# Fitting an antibody to a sigma-70 region 4 domain

A phenylalanine offers its ring from one of the target's helices, on a surface otherwise rich in glutamates. That was the site for this antibody Fv, and the target was an RNA polymerase sigma-70 region 4 domain-containing protein from an Oscillospiraceae bacterium.

Target sequence: MDKQEQKKQYLSAYLLQEAKIERLKRMIDKNPANEKLYKEYIEKSQKIRTEIEEKISAVDDELLSELLFQKYVFGHTLEQVGYIINYSKRQTERLHRKALEKLIL

Starting antibody: VH: QVQLVQSGAEVKKPGSSVKVSCKASGYTFTSRYINWVRQAPGQGLEWIGQINPKYGTINYNAKFQGRVTITVDKSTTTAYMELSSLRSEDTAVYFCAGSLGTPTSGYFDYWGQGTTVTVSS VL: DIQMTQSPSSLSASVGDRVTITCKASQDILKYVAWYQQKPGKAPKFLIYYASRLEWGVPDRFSGSGSGTDFTLTISSLQPEDFATYFCQQSFGRTATFGQGTKLEIK

This is the structural model for those sequences.
């Protein structure tokens, strides 16, 4: 797996953690006796989301950091991201590669 | 554990200035924008502006452009909002609030306790 | 600038009721809407972002929906602690704008 793909996979975990948290909340409702354990798992998932947010914020370019938030935290396509940041689809694809290059895991 | 702690209440005369502080703790100061929002008595919320502490990038609500200055001190993890040429309609509670991301995706997940500013003759 | 028009401005309801508060944007803002709860003398409390995502610790009787220009906040079964003022907020542009608020009172 190349470096770009590894970074995409890392960032994609953000929305997976949101889905996991939602499932764990439902499990608490169905099985209140295990609430303490499920809350511990939720806390771990929140830490993963917070770490990803901080890694994106540490990218040393405000535009590139914004691009990564829009794509991986909010789940937009690169075309939609281009609309939001006011760049063409092609320019946004190039900026996406640059953003991943500057991301430090 | 995230906290935004604001300076105390102020009573000011028309025509003067006020500077409100917002001390941030419990997170990496440069990872969030600092926003300023006010609320006049019995009224809704009004966004004043924001600053990115990492780059110093500032966006102001056009209504306040020319009267407001937003700054940060990274060494004390403190943000400031200064409003000049005060009028009675500037009487409000002033909040600082943190937002994640960039100017185009900000939502205010952490709020200070508010600072009451009263402008009276 | 993007205007947010919130309705109703006030609402009376009983514990256990289902309530819906709406917010309309003056332009397409995708899903860049947040919802806040505010009790008298307190700072607003963050409830929902990106139209439908609940913040951690927010009870799941709160839900949000919508995209484009039309957004809703729904409380499925009111509790005594839910009587407050609710605000929507757009975060699409470089500026933030709030709806004028909906005061939810006990009937």
């Amino acid at each position: 797996m190349d470096k770009q793909e590894q970074k995409k996979q890392y960032l994609s975990a953000y929305l997976l953690q949101e889905a996991k948290i939602e499932r764990l909340k439902r499990m608490i409702d169905k099985n209140p006796a295990n609430e303490k354990l499920y809350k511990e798992y939720i806390e771990k998932s929140q830490k993963i989301r917070t770490e990803i947010e901080e890694k994106i914020s540490a990218v040393d370019d405000e535009l590139l950091s914004e691009l990564l938030f829009q794509k991986y935290v909010f789940g937009h396509t690169l075309e939609q991201v281009g609309y939001i940041i006011n760049y063409s689809k092609r320019q946004t694809e190039r900026l996406h590669r640059k953003a991943l290059e500057k991301l430090i895991l | 554990q995230v906290q935004l702690v604001q300076s105390g209440a102020e009573v000011k005369k028309p025509g003067s200035s006020v500077k409100v502080s917002c001390k941030a703790s419990g997170y990496t100061f440069t990872s969030r924008y600092i926003n300023w929002v006010r609320q006049a008595p019995g009224q809704g919320l009004e966004w004043i502006g924001q600053i990115n502490p990492k780059y110093g990038t500032i966006n102001y609500n056009a209504k306040f452009q020319g009267r407001v200055t937003i700054t940060v001190d990274k060494s004390t993890t403190t943000a400031y909002m200064e409003l000049s040429s005060l009028r009675s309609e500037d009487t409000a509670v002033y909040f600082c609030a943190g937002s994640l991301g960039t100017p185009t995706s900000g939502y205010f997940d952490y709020w200070g306790q508010g600072t009451t500013v009263t402008v009276s003759s | 600038d993007i205007q947010m028009t919130q309705s109703p401005s006030s609402l009376s309801a009983s514990v256990g009721d289902r309530v819906t508060i709406t917010c309309k944007a003056s332009q397409d803002i995708l899903k860049y809407v947040a919802w806040y709860q505010q009790k008298p003398g307190k700072a607003p409390k963050f409830l929902i972002y990106y139209a439908s995502r609940l913040e951690w610790g927010v009870p799941d009787r709160f839900s949000g929906s919508g995209s484009g220009t039309d957004f809703t906040l729904t409380i499925s079964s009111l509790q005594p602690e839910d009587f407050a003022t609710y605000f929507c907020q757009q975060s699409f542009g470089r500026t933030a704008t709030f709806g004028q608020g909906t005061k939810l009172e006990i009937k």

Residues are numbered sequentially along each chain, not by an antibody scheme. All structures were modeled, and their effects on binding are estimates that no experiment has tested.

## 1. Heavy-chain Y55D

We began in CDR-H2, where heavy-chain Y55 hydrogen-bonded to the backbone of target V59 and D61 and lay against D60, D61 and E62. With aspartate there, the antibody was predicted to bind worse. It could not be placed reliably, but losing a ring and adding negative charge beside an acidic stretch was a plausible cause.

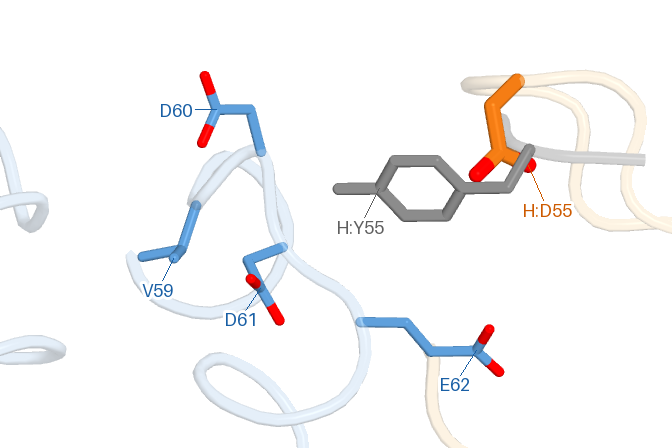
Heavy-chain Y55D beside target V59, D60, D61 and E62, with the old side chain gray, the new one orange and target residues blue. These views use one predicted model apiece and draw its polar contacts as dashes; the text goes by what most predictions agree on, which may be fewer bonds.

## 2. Light-chain F92Y

Light-chain F92, in CDR-L3, rested against target Y83. Making it tyrosine brought a predicted loss, and the pose became uncertain. Perhaps the added hydroxyl was unwelcome at this ring-to-ring contact.

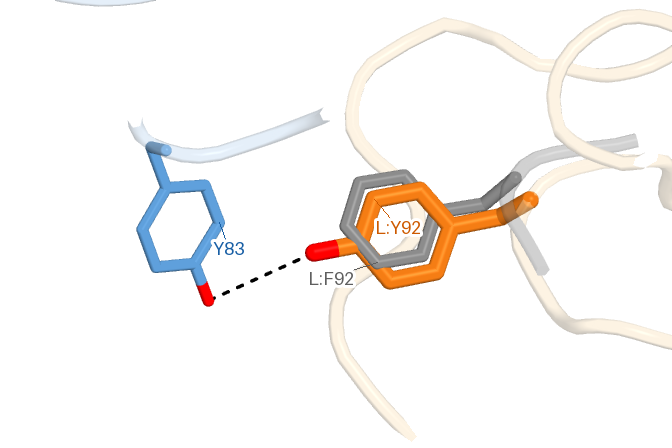
Light-chain F92Y next to target Y83.

## 3. Heavy-chain T28N + N52D

Heavy-chain T28, in CDR-H1, grazed target E54, while heavy-chain N52, in CDR-H2, hydrogen-bonded to target E62. The calculation disfavored the pair and gave no dependable pose. Aspartate could have repelled E62, though neither mutation was tried alone.

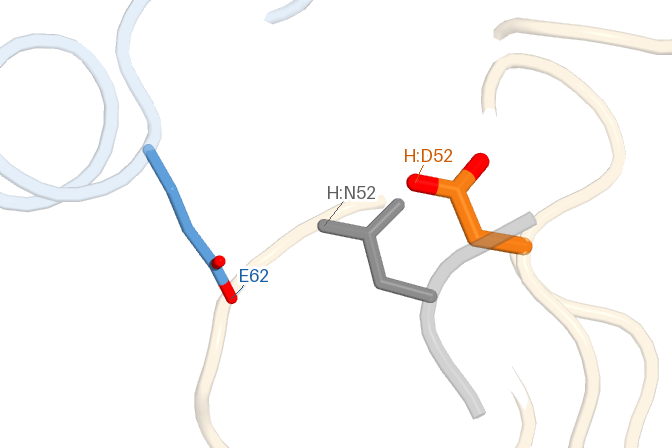
Heavy-chain N52D next to target E62.

## 4. Heavy-chain Y33G + light-chain K31R

Heavy-chain Y33, in CDR-H1, also hydrogen-bonded to target E62; light-chain K31, in CDR-L1, had no lasting contact. Predicted affinity was higher, and this became the running best. Neither new residue held onto the target, but heavy-chain P103 now lay against E62. Removing the ring may have let CDR-H3 settle closer, although the two mutations were not separated.

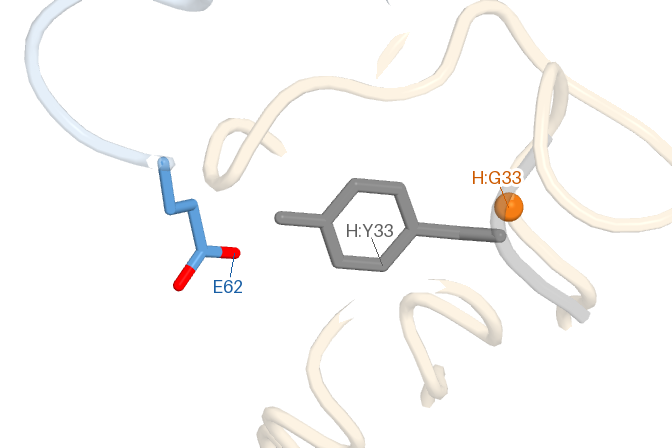
Heavy-chain Y33G near target E62.

## 5. Heavy-chain P103Y + T104Y + light-chain Y32A

In CDR-H3, heavy-chain P103 touched target E62 and E66, and heavy-chain T104 touched E66. Light-chain Y32, in CDR-L1, hydrogen-bonded to target Q70 and H76 and leaned on F74, H76 and I84.

The variant was predicted to bind better, and all three mutations were kept. Heavy-chain Y104 lay against E66, Y103 only brushed the two glutamates, and light-chain A32 lost contact. Those contacts did not explain the gain; possibly the smaller light-chain residue left room for a bulkier CDR-H3.

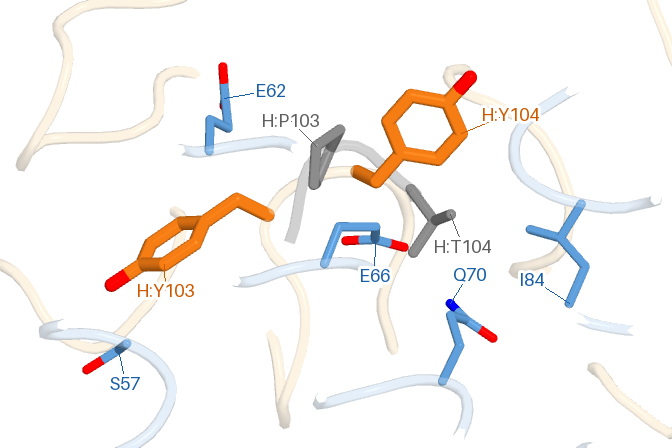
Heavy-chain P103Y and T104Y among target S57, E62, E66, Q70 and I84.

## 6. Heavy-chain T102I + Y104K + light-chain Y50W

Heavy-chain T102 skimmed target E66, and heavy-chain Y104 rested on it. Light-chain Y50, in CDR-L2, hydrogen-bonded to the backbone of target F74 and touched F74 and H76. The result was a large predicted loss, with no trustworthy pose. Tryptophan may have crowded F74, but either CDR-H3 mutation could also have been responsible.

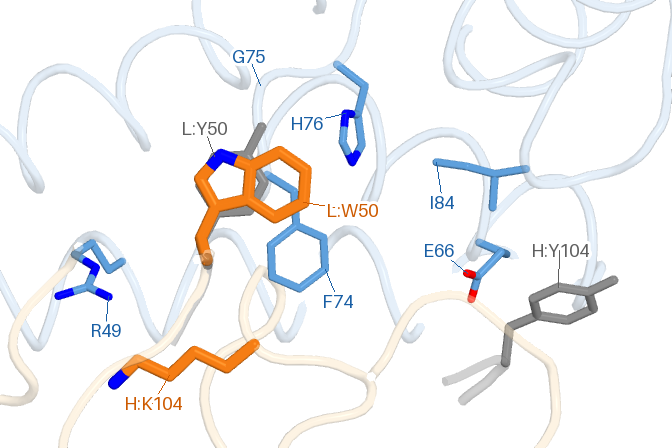
Light-chain Y50W and heavy-chain Y104K, laid onto the earlier design's pose, near target E66, F74, H76 and I84.

## 7. Heavy-chain K54R

Back in CDR-H2, heavy-chain K54 had only glancing contact with target S57 through D60. Arginine was favored by the calculation and joined the running best. It settled against target A58. Since the charge was unchanged, its longer reach and flat guanidinium group probably improved the fit.

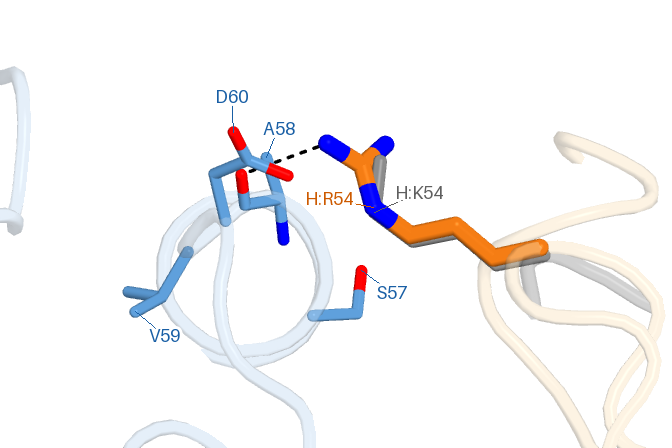
Heavy-chain K54R beside target S57, A58, V59 and D60.

## 8. Light-chain L30F + Y50W + R53L

Light-chain L30, in CDR-L1, nestled against target H76, Q80, Y83 and I84, and light-chain Y50 hydrogen-bonded to target F74 and H76. Light-chain R53, in CDR-L2, formed a salt bridge with target E18 and hydrogen bonds to the backbone of V73 and F74.

Predicted affinity was far lower, and the pose was unresolved. Leucine could not supply arginine's polar bonds, and two larger side chains may have added crowding, so the blame could not be assigned.

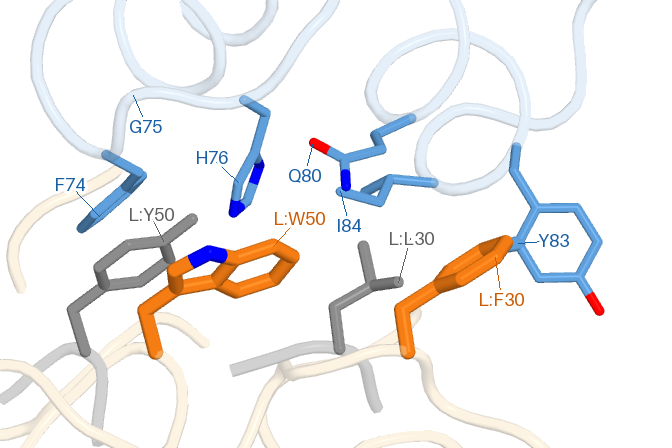
Light-chain Y50W and L30F near target F74, H76, Q80, Y83 and I84.

## 9. Heavy-chain T30S

Heavy-chain T30, in CDR-H1, made no persistent contact with the target. Predicted binding was about the same with serine, and the running best stood. Serine made no contact either, so the missing methyl group presumably mattered little.

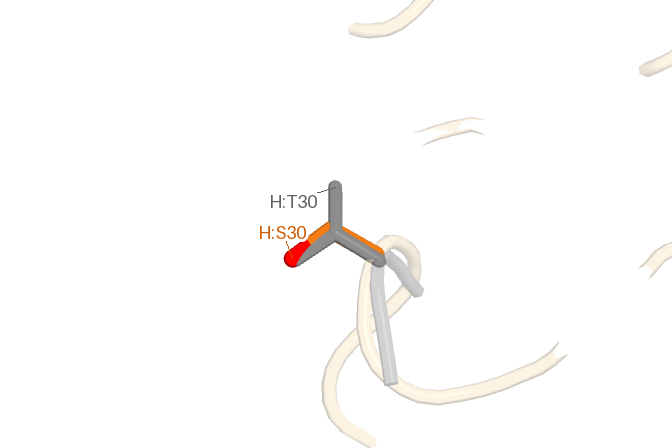
Heavy-chain T30S, with no target residue close enough to be drawn.

## 10. Heavy-chain Y107W

Heavy-chain Y107 met target F74 from CDR-H3. The calculation had no clear preference for tryptophan, so tyrosine stayed. The larger ring touched the same residue, suggesting that either aromatic could do this job.

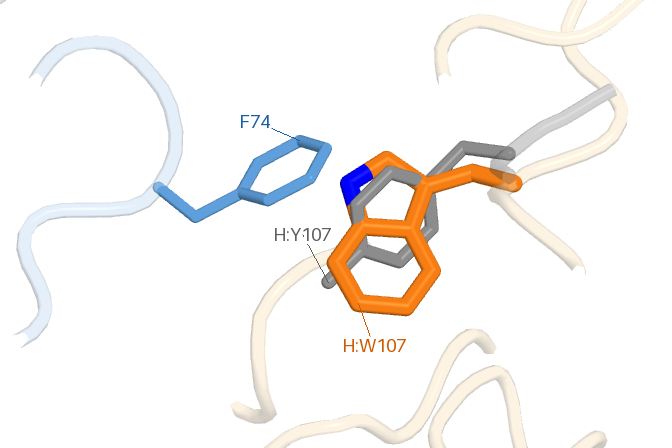
Heavy-chain Y107W against target F74.

## 11. Heavy-chain R32K + light-chain L54R

Heavy-chain R32, in CDR-H1, just reached target E53, and light-chain L54, in CDR-L2, brushed target E22 and K25. Predicted affinity hardly moved, and neither mutation was kept. The lysine lost contact, while the new arginine gained a salt bridge to E22 and a backbone hydrogen bond to K25. Exposed salt bridges often pay little because water competes for both charges, which may have applied here.

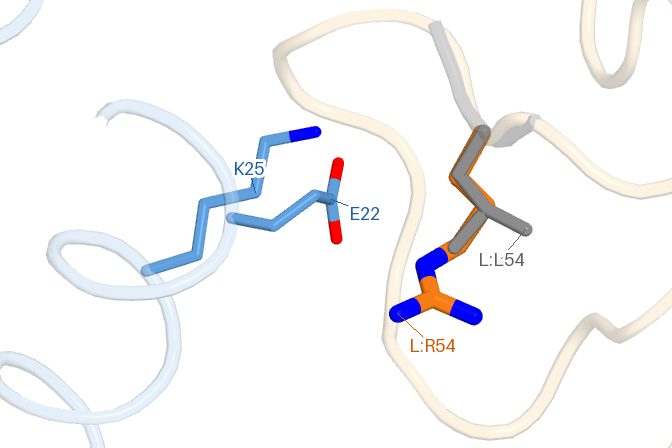
Light-chain L54R beside target E22 and K25.

## 12. Light-chain Y50L

Light-chain Y50 still lay against target F74 and H76, hydrogen-bonding to both. Leucine brought a predicted gain and entered the running best. It gave up the hydrogen bonds but kept the contact with F74, and heavy-chain L100 picked up target F69. A compact hydrophobe probably let the surfaces fit more closely, consistent with both tryptophan-containing variants faring poorly in the calculation.

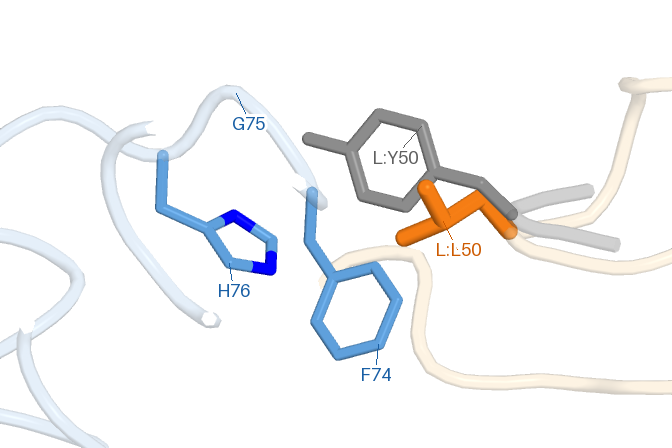
Light-chain Y50L beside target F74, G75 and H76.

## 13. Heavy-chain T28R + Y104T + light-chain L30F

By now heavy-chain T28 hydrogen-bonded to target E54, heavy-chain Y104 covered target E66 and I85, and light-chain L30 touched target Q80, Y83 and I84. This combination was predicted to bind worse.

Yet new polar bonds appeared: heavy-chain R28 reached S57 and the E54 backbone, T104 bonded to E66, and R32 and T102 engaged target E53 and E62. Light-chain F30 kept the leucine's partners. However, light-chain D28 lost its backbone hydrogen bond to Y83, and heavy-chain Y103 shifted from E62 toward I85. Disturbed packing may have outweighed the additions.

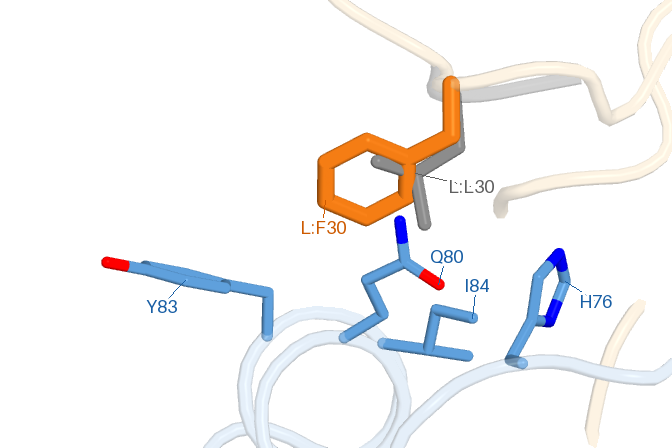
Light-chain L30F among target H76, Q80, Y83 and I84.

## 14. Heavy-chain N52K + light-chain R53H

Heavy-chain N52 still hydrogen-bonded to target E62, and light-chain R53 held target E18 and the V73 backbone. The calculation strongly disfavored replacing them. Lysine and histidine only grazed their respective glutamates, and heavy-chain T28 lost its bond to target E54. Two anchors seemed to have loosened together, and an opposite charge near E62 did not rescue the design.

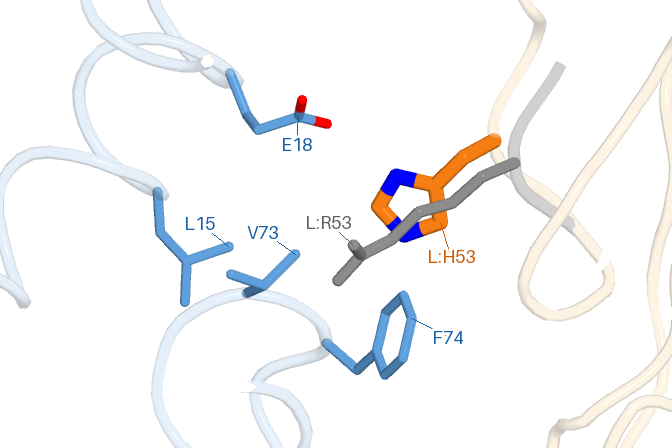
Light-chain R53H near target L15, E18, V73 and F74.

## 15. Heavy-chain R54L + light-chain L30Y + R53K

Heavy-chain R54 lay on target A58, light-chain L30 on target Q80, Y83 and I84, and light-chain R53 linked target E18 with V73. This variant was predicted to bind far worse.

Light-chain K53 kept the salt bridge but not the backbone bond, heavy-chain L54 merely skimmed target S57, and light-chain Y30 lost Q80. Light-chain D28 lost its bond to Y83 and F92 its contact with I84, although heavy-chain R32 gained a salt bridge to target E53. Several poorer fits probably added up.

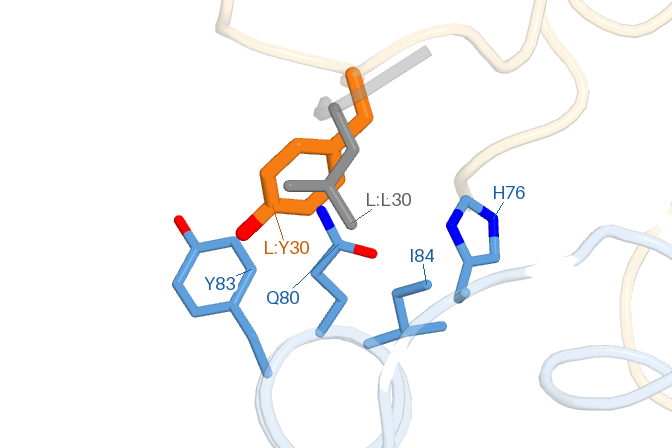
Light-chain L30Y among target H76, Q80, Y83 and I84.

## What this target wants

The overall best came from trial 12. It carried heavy-chain Y33G + K54R + P103Y + T104Y and light-chain K31R + Y32A + Y50L, had a confidently modeled interface, and was predicted to bind far better than the start.

Final antibody: VH: QVQLVQSGAEVKKPGSSVKVSCKASGYTFTSRGINWVRQAPGQGLEWIGQINPRYGTINYNAKFQGRVTITVDKSTTTAYMELSSLRSEDTAVYFCAGSLGTYYSGYFDYWGQGTTVTVSS VL: DIQMTQSPSSLSASVGDRVTITCKASQDILRAVAWYQQKPGKAPKFLIYLASRLEWGVPDRFSGSGSGTDFTLTISSLQPEDFATYFCQQSFGRTATFGQGTKLEIK

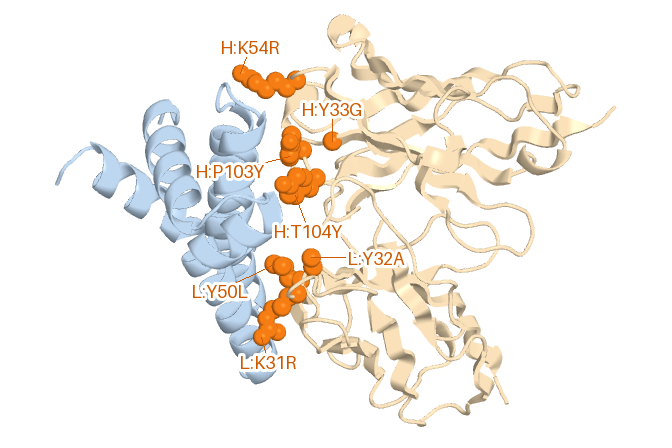
The final complex, target pale blue and antibody pale orange, with side chains that differ from the start shown as orange spheres.

Around target F74, the predictions favored hydrophobic contact: leucine at light-chain 50, with heavy-chain L100 and either tyrosine or tryptophan at heavy-chain 107. Near target Y83 and I84, they favored keeping light-chain L30 and F92.

Around target E62 and E66, the favored design used neutral hydrogen-bonding groups, heavy-chain N52 and T57, and tyrosines at heavy-chain 55, 103 and 104. Arginine was preferred at heavy-chain 54, against target A58, and at light-chain 53, where it joined target E18 to the V73 backbone. Small residues at heavy-chain 33 and light-chain 32 accompanied predicted gains, though only in combinations.

The predictions argued against aspartate at heavy-chain 55 and tyrosine at light-chain 92. From combined mutations, and so less certainly, they also discouraged charge at heavy-chain 52, aromatics at light-chain 30, tryptophan at light-chain 50 and replacing light-chain R53. Overall, they appeared to favor close fit over extra polar bonds.